Nanobody substitutions against a bacterial acyl carrier protein

An arginine stands amid greasy helical side chains on this bacterial acyl carrier protein, the target of a nanobody. Every structure and binding outcome described here is predicted by a model, not measured.

Target: MMITQTIVNEALVDLLDLDETSLTPEARFEEIEGWDSVNALRLLVFLEREIGAKLDYNAYMACKTLGQLAQLTVEPVEVAS

Starting nanobody: QVQLQESGGGLVQPGGSLRLSCAASGSPYPPDLMGWYRQDPGKGRELVALILIGENTVYAGSVKGRFTISRDNAKNTVYLEMSSLKPEDTAVYYCNAFQLDRRFRFTDFWGQGTQVTVSS

Predicted starting complex, target first:
């Protein structure tokens, strides 16, 4: 499963109670009301649960826009179910 | 259902060190995100440090380089090692756990707090 702009937007609405109309690929995290390092970690937990896979932490923390987040490479799951 | 029990607080001189512990119980699984907040009287609670189950961390700028958060997932316990303590670090320190359930509802759990006092 891939990260999409839709998944990112759903996560942010759920975590920050935002108006989805402001969540465009060009939106910058620093401009999102309520965004901080705490919510960055909470969003990471949410996204990994939604997609069923781990994200590269350093790449995730380096994203500046929502579109960049939606382009992250998903790490393969190496453990058998 | 997660219950958090802090320990390790106390009175220490400036420049001293303390180690806080927080044991989580009431769940068979380690919380997704654990950490520490602190609160001065008359102020809101502020972040000190957070740690993911995968052990990546975030610190408040005011404590970066002086405090270290770690966790032992087998003991379901998070630690805060505080060094170079300053009077402005005086606060009640609260353990926090953040857990996302299978329906993507998140819940914060809080301990009762432990007092840290840095004074001559």
């Amino acid at each position: 499963m891939m990260i999409t702009q839709t998944i990112v937007n759903e996560a942010l609405v759920d975590l920050l109670d935002l108006d989805e109309t402001s969540l465009t690929p060009e939106a910058r995290f620093e401009e999102i009301e309520g965004w901080d390092s705490v919510n960055a970690l909470r969003l990471l937990v949410f996204l990994e649960r939604e997609i069923g896979a781990k994200l590269d932490y350093n790449a995730y923390m380096a994203c500046k826009t929502l579109g960049q987040l939606a382009q992250l490479t998903v790490e393969p799951v190496e453990v058998a179910s | 259902q997660v219950q958090l029990q802090e320990s390790g607080g106390g009175l220490v001189q400036p420049g001293g060190s303390l180690r806080l512990s927080c044991a989580a119980s009431g769940s068979p699984y380690p919380p997704d995100l654990m950490g520490w907040y602190r609160q001065d009287p008359g102020k809101g609670r502020e972040l000190v440090a957070l740690i993911l189950i995968g052990e990546n961390t975030v610190y408040a700028g005011s404590v970066k380089g002086r405090f270290t958060i770690s966790r032992d997932n087998a003991k379901n316990t998070v630690y805060l090692e505080m060094s170079s303590l300053k009077p402005e670090d005086t606060a009640v320190y609260y353990c926090n756990a953040f857990q996302l359930d299978r329906r993507f509802r998140f819940t914060d759990f809080w301990g009762q707090g432990t007092q840290v006092t840095v004074s001559s």

Numbering runs sequentially along each chain, not by an antibody scheme. The binder's CDR3 covers the target's Arg42, Val45, Phe46 and Arg49, while CDR2 lies against target Ser37, Val38, Leu41 and Tyr57. Each step modifies the incumbent, the best design so far, and is compared with it.

With L52F/F98I, the binder is predicted to bind far less readily. In the incumbent, CDR2 Leu52 rests on target Leu41 and Tyr57, and CDR3 Phe98 on target Arg42 and Val45. The variant has no reliable pose, leaving the cause unresolved.

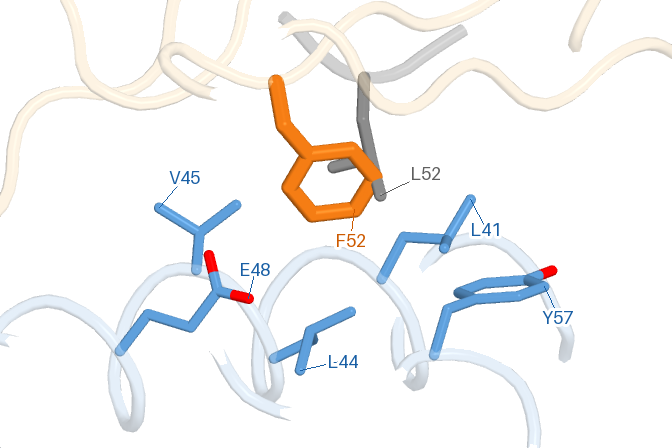
L52F near target Leu41, Val45 and Tyr57, with the old side chain gray, the new one orange and target residues blue. Dashes in these pictures mark polar contacts in a single prediction; the text counts only contacts that most of the models share.

Following D32M/N56R/L100R, predicted binding is worse. In CDR1, binder Met32 trades a salt bridge to target Arg49 for packing. Binder Arg100 loses leucine's packing and backbone hydrogen bond with that arginine, while Arg56 still meets target Tyr57. Removing an acid and adding a positive charge near the target's Arg49 may both cost.

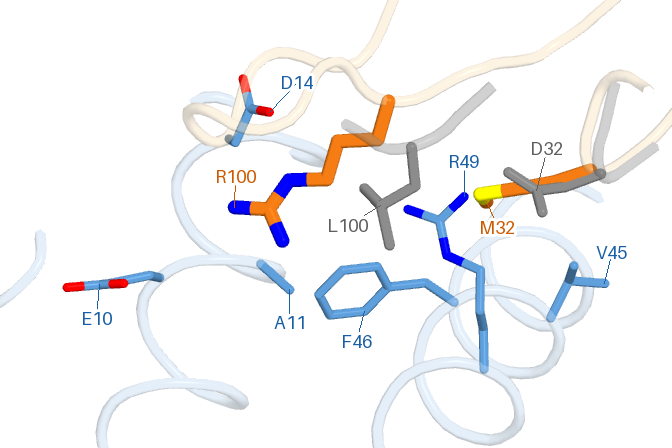
L100R and D32M near target Val45, Phe46 and Arg49, with the old binder laid onto the new pose.

As a result of V58I/L100I, predicted affinity is gained. In CDR2, binder Ile58 adds target Val38 to its contacts with Ser37 and Leu41. Binder Ile100 gives up the backbone hydrogen bond but adds target Val45 to Phe46 and Arg49. Fuller hydrophobic packing is a plausible reason, and both substitutions are carried forward.

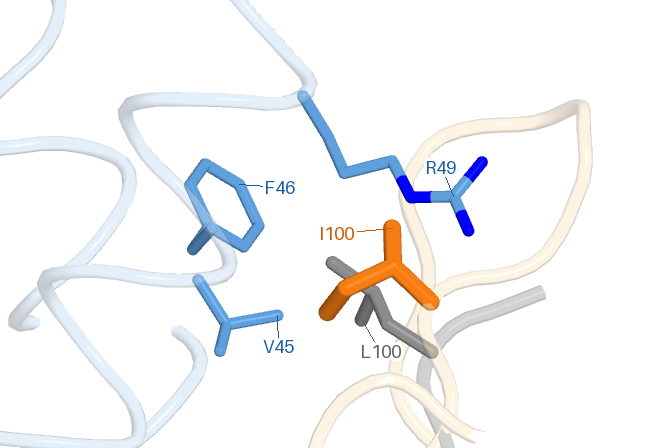
L100I beside target Val45, Phe46 and Arg49.

Per the model, I58R/F98Y/D108E probably impairs recognition severely. The step alters the binder's packing near target Val38 and Val45, and lengthens the CDR3 acid paired with target Arg42. No dependable pose emerges to separate these effects.

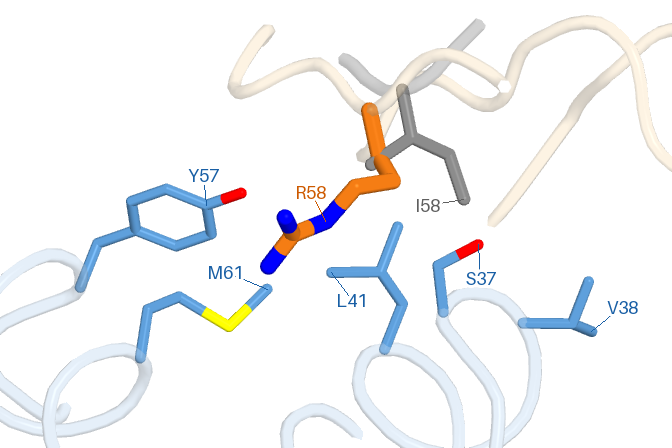
I58R near target Ser37, Val38 and Leu41.

Carrying Y29D, the binder is expected to bind about as before. Its CDR1 tyrosine leans on target Arg49, whereas the aspartate finds no lasting partner. That ring appears dispensable, but the incumbent stays.

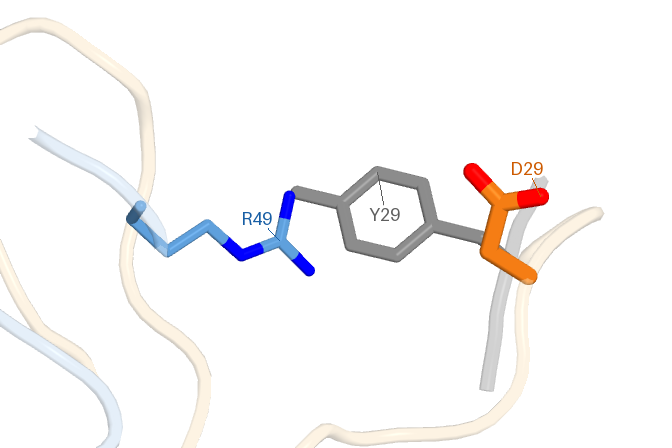
Y29D near target Arg49.

After L50V/F104R, the target is predicted to be bound less well. The binder's shorter Val50 only grazes target Val38, which binder Ile58 also stops contacting. In CDR3, Arg104 replaces a ring lying on target Glu50 and forms salt bridges to target Glu10 and Glu50. These apparently fail to offset the packing lost.

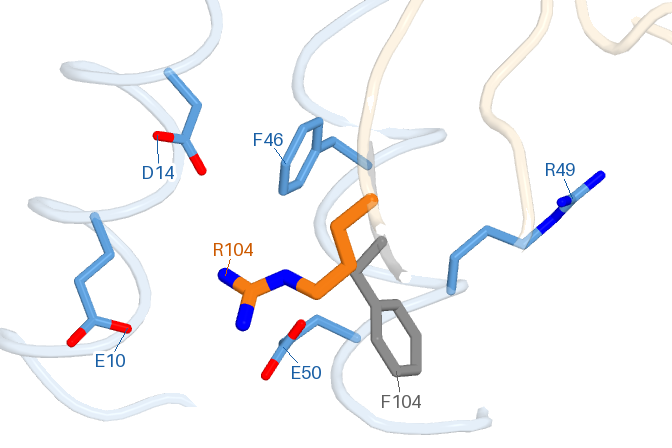
F104R among target Glu10, Phe46 and Glu50.

L52I/I58Y brings a loss of predicted affinity. Binder residue 52 moves from target Leu41 and Tyr57 to Val45, and binder Tyr58 retains only target Ser37. Both positions let go of the target's Leu41, which may explain the decline.

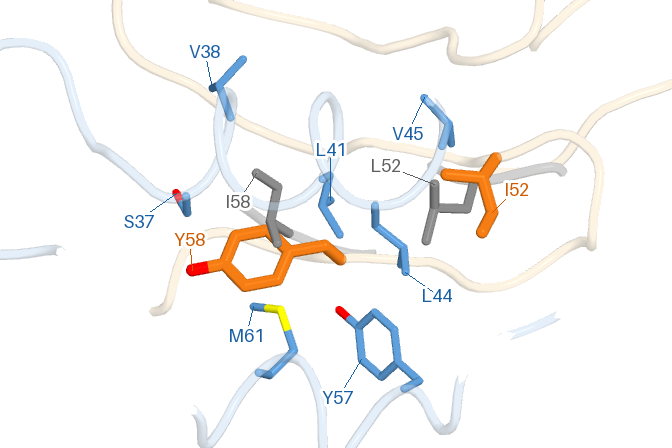
I58Y and L52I near target Ser37, Val38, Leu41 and Tyr57.

In the model, D108S probably impairs recognition. The binder's Asp108 forms a salt bridge with target Arg42, which the neutral serine scarcely reaches. Made alone, this substitution suggests that the charge pair contributes.

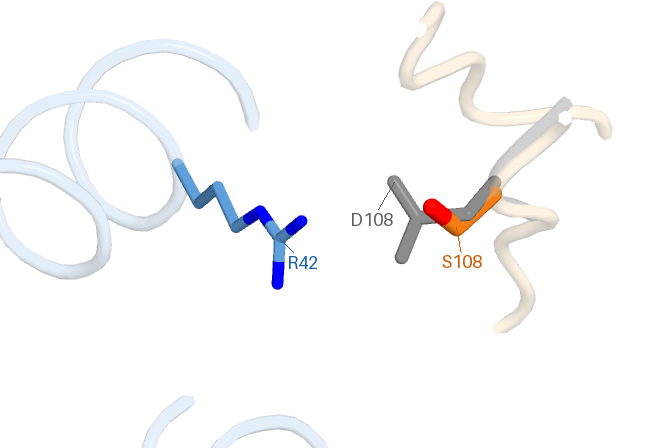
D108S beside target Arg42.

With L33I/D101V/R105K, the binder is predicted to bind more readily. CDR1 Ile33 extends leucine's contact with target Leu41 to Arg42 and Val45. In CDR3, Lys105 gains a salt bridge to target Asp14, which binder Phe104 now also meets, while position 101 remains unengaged. Some packing is lost elsewhere, including binder Leu52 on target Tyr57. Credit cannot be divided, and all three substitutions join the incumbent.

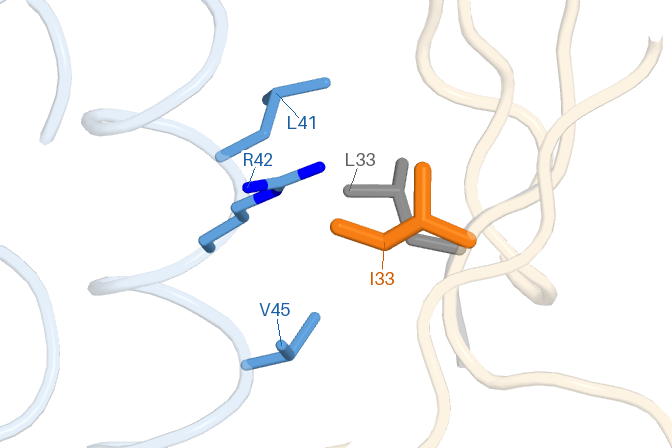
L33I against target Leu41, Arg42 and Val45.

Following N96W/F98A/F104W, modelled binding is far worse, with no trustworthy pose. The binder loses the ring covering target Arg42, Val45 and Phe46, and gains bulk both near Arg42 and along the helix bearing Glu10, Ala11 and Asp14. A cavity or crowding could be responsible.

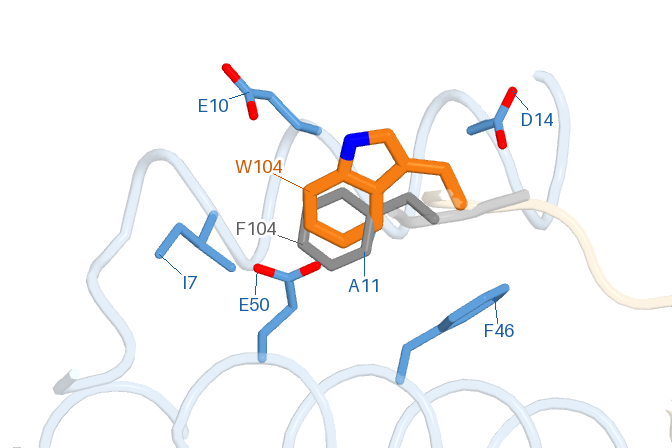
F104W near target Glu10, Ala11, Asp14 and Phe46.

As a result of L52E/F98L, much predicted affinity is lost. An acid replaces the binder leucine on greasy target Leu41, and a branched chain replaces the flat ring on target Arg42, Val45 and Phe46. Either could fit poorly, but the model cannot place the complex confidently.

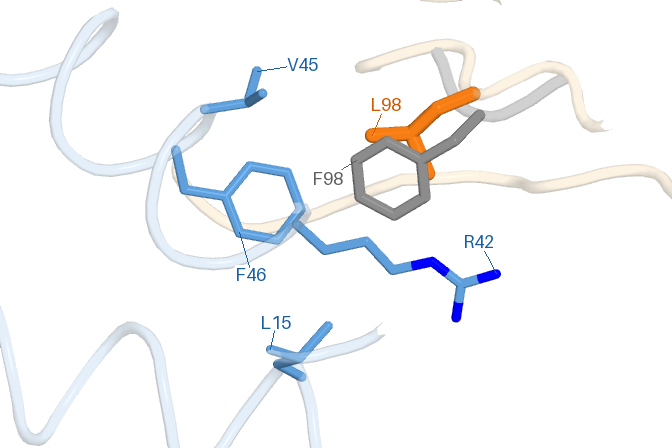
F98L near target Arg42, Val45 and Phe46.

Per the model, I58G/F106G/T107E probably leaves recognition intact. The binder's glycines shed most packing on target Ser37, Val38 and Leu41, and on Leu15 and Phe46, respectively. Binder Glu107, like the threonine, has no steady partner. The contacts do not explain this tolerance, and the incumbent stands.

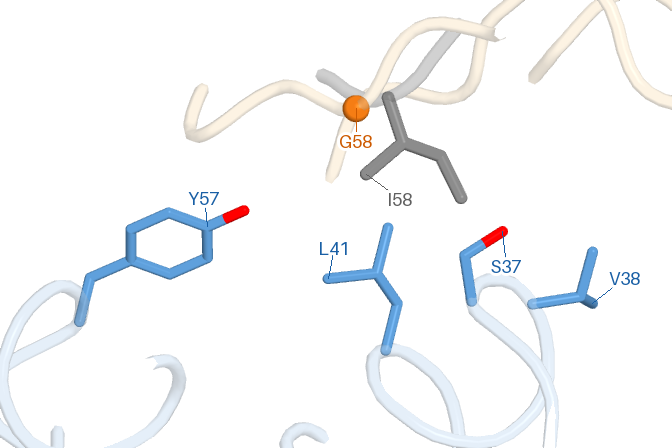
I58G near target Ser37, Val38 and Leu41.

Bearing I58D/F98W, the binder is expected to bind much as before. Its Asp58 exchanges packing for a hydrogen bond to target Ser37. Its Trp98 keeps phenylalanine's contacts with target Arg42, Val45 and Phe46, although binder Asp108 loses its salt bridge. Another broad ring seems acceptable here, but neither substitution is kept.

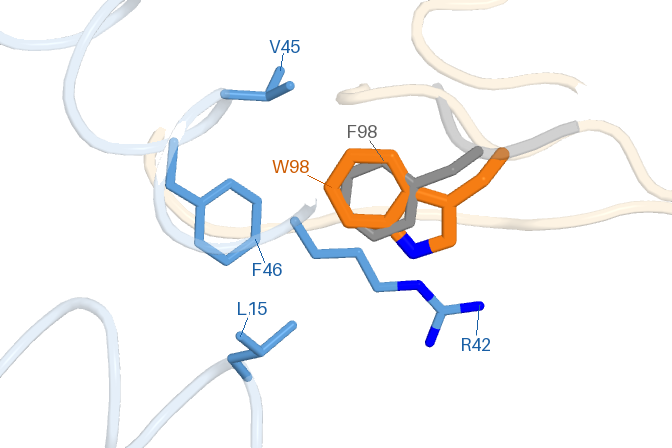
F98W against target Arg42, Val45 and Phe46.

After I58Q, predicted binding falls below the incumbent's. The binder's glutamine keeps target Leu41 and hydrogen-bonds to target Tyr57, but leaves Ser37 and Val38. The trade seems unfavorable here, although the earlier glycine and aspartate combinations suggest this packing is not essential.

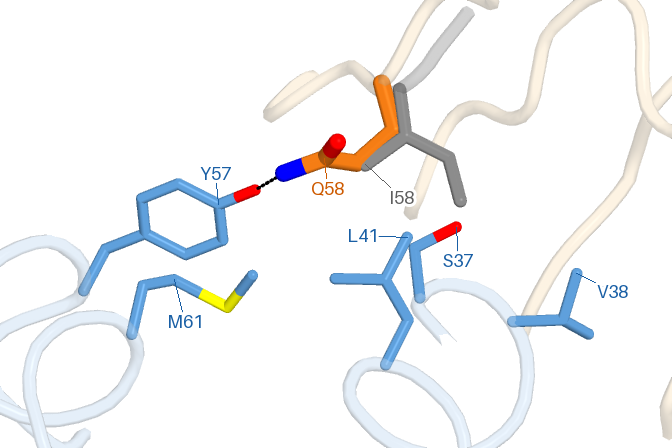
I58Q near target Ser37, Val38, Leu41 and Tyr57.

F98I alone causes a large loss of predicted affinity. The binder's isoleucine keeps target Arg42 but loses Val45 and Phe46, probably because it lacks the ring's reach and flat face. Losing that ring may also account for the earlier alanine, leucine and isoleucine combinations.

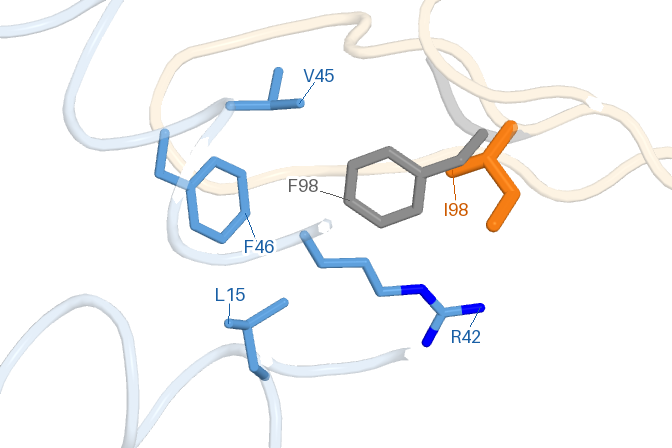
F98I near target Arg42, Val45 and Phe46.

In the model, F106G probably enhances recognition, and it is carried forward. The binder gives up packing on target Leu15 and Phe46, along with Lys105's salt bridge, while its Thr57 gains a backbone hydrogen bond to target Tyr57. Removing the ring may let the binder settle differently, though the contacts explain little. The earlier level result with this glycine may have hidden a cost from its companion substitutions.

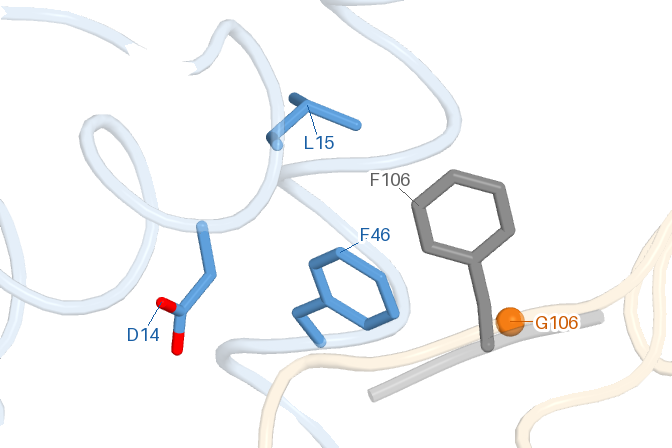
F106G near target Asp14, Leu15 and Phe46.

With T57A/Q99L, the binder is predicted to bind about as readily. Its Ala57 loses the backbone hydrogen bond to target Tyr57, and CDR3 position 99 makes no lasting contact either way. That bond therefore seems unlikely to explain the preceding gain alone. The incumbent remains.

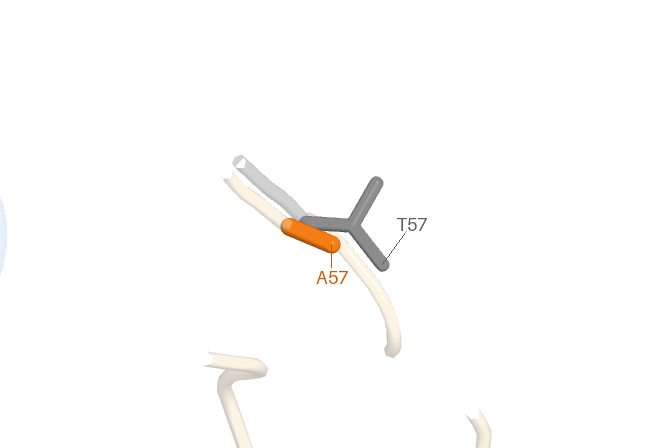
T57A, with no target residue close enough to draw.

Following P28I/I53T/I58Q, modelled binding matches the incumbent's, and nothing is kept. Binder position 28 stays unengaged, Thr53 merely brushes target Lys54, and Gln58 again trades target Ser37 for a hydrogen bond to Tyr57. Glutamine's earlier penalty does not show, so it may depend on context.

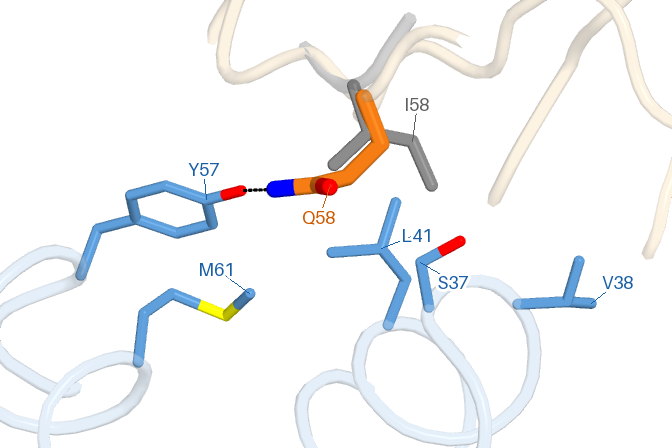
I58Q beside target Ser37, Leu41 and Tyr57.

As a result of G54D/F98D, predicted affinity drops sharply. In CDR2, binder Asp54 pairs with target Lys54 but approaches the like charge of target Glu48. Binder Asp98 pairs with target Arg42 but abandons Phe46, and binder Arg103 loses its bridges to target Glu10 and Glu50. The new charge pairs appear to be poor compensation.

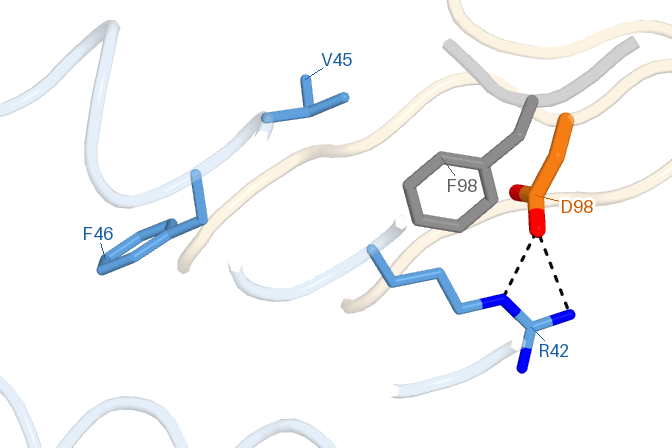
F98D near target Arg42, Val45 and Phe46.

The best design carries L33I/V58I/L100I/D101V/R105K/F106G. It has a confidently modelled interface and is predicted to bind far better than the starting nanobody.

Final nanobody: QVQLQESGGGLVQPGGSLRLSCAASGSPYPPDIMGWYRQDPGKGRELVALILIGENTIYAGSVKGRFTISRDNAKNTVYLEMSSLKPEDTAVYYCNAFQIVRRFKGTDFWGQGTQVTVSS

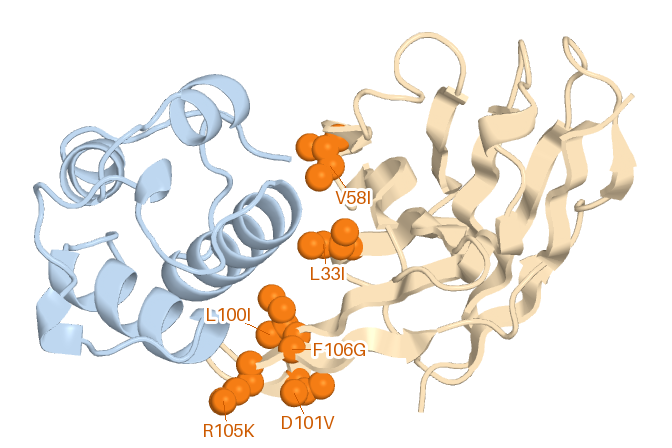
The final complex, with the target pale blue, the binder pale orange and side chains that differ from the start as orange spheres.

The predictions favor a broad aromatic ring at binder position 98, over the target's Arg42 and Phe46. Phenylalanine serves and tryptophan appears tolerated, while tyrosine appears only in a combination that fares badly. They also favor aspartate at binder position 108 to pair with target Arg42, and glycine over phenylalanine at 106.

Around this core, the favored binder covers target Val38, Leu41, Val45 and Phe46 with aliphatic side chains: isoleucine at 33, 58 and 100, and leucine at 50 and 52. Most of that evidence comes from combined substitutions, and position 58 is fairly forgiving. At the edges, binder Asp32 pairs with target Arg49, and binder Arg103 and Phe104 meet the acidic patch around target Glu10 and Glu50. The predictions argue against small or aliphatic residues at binder position 98, against neutralizing 108, and against giving up core packing merely to add a salt bridge.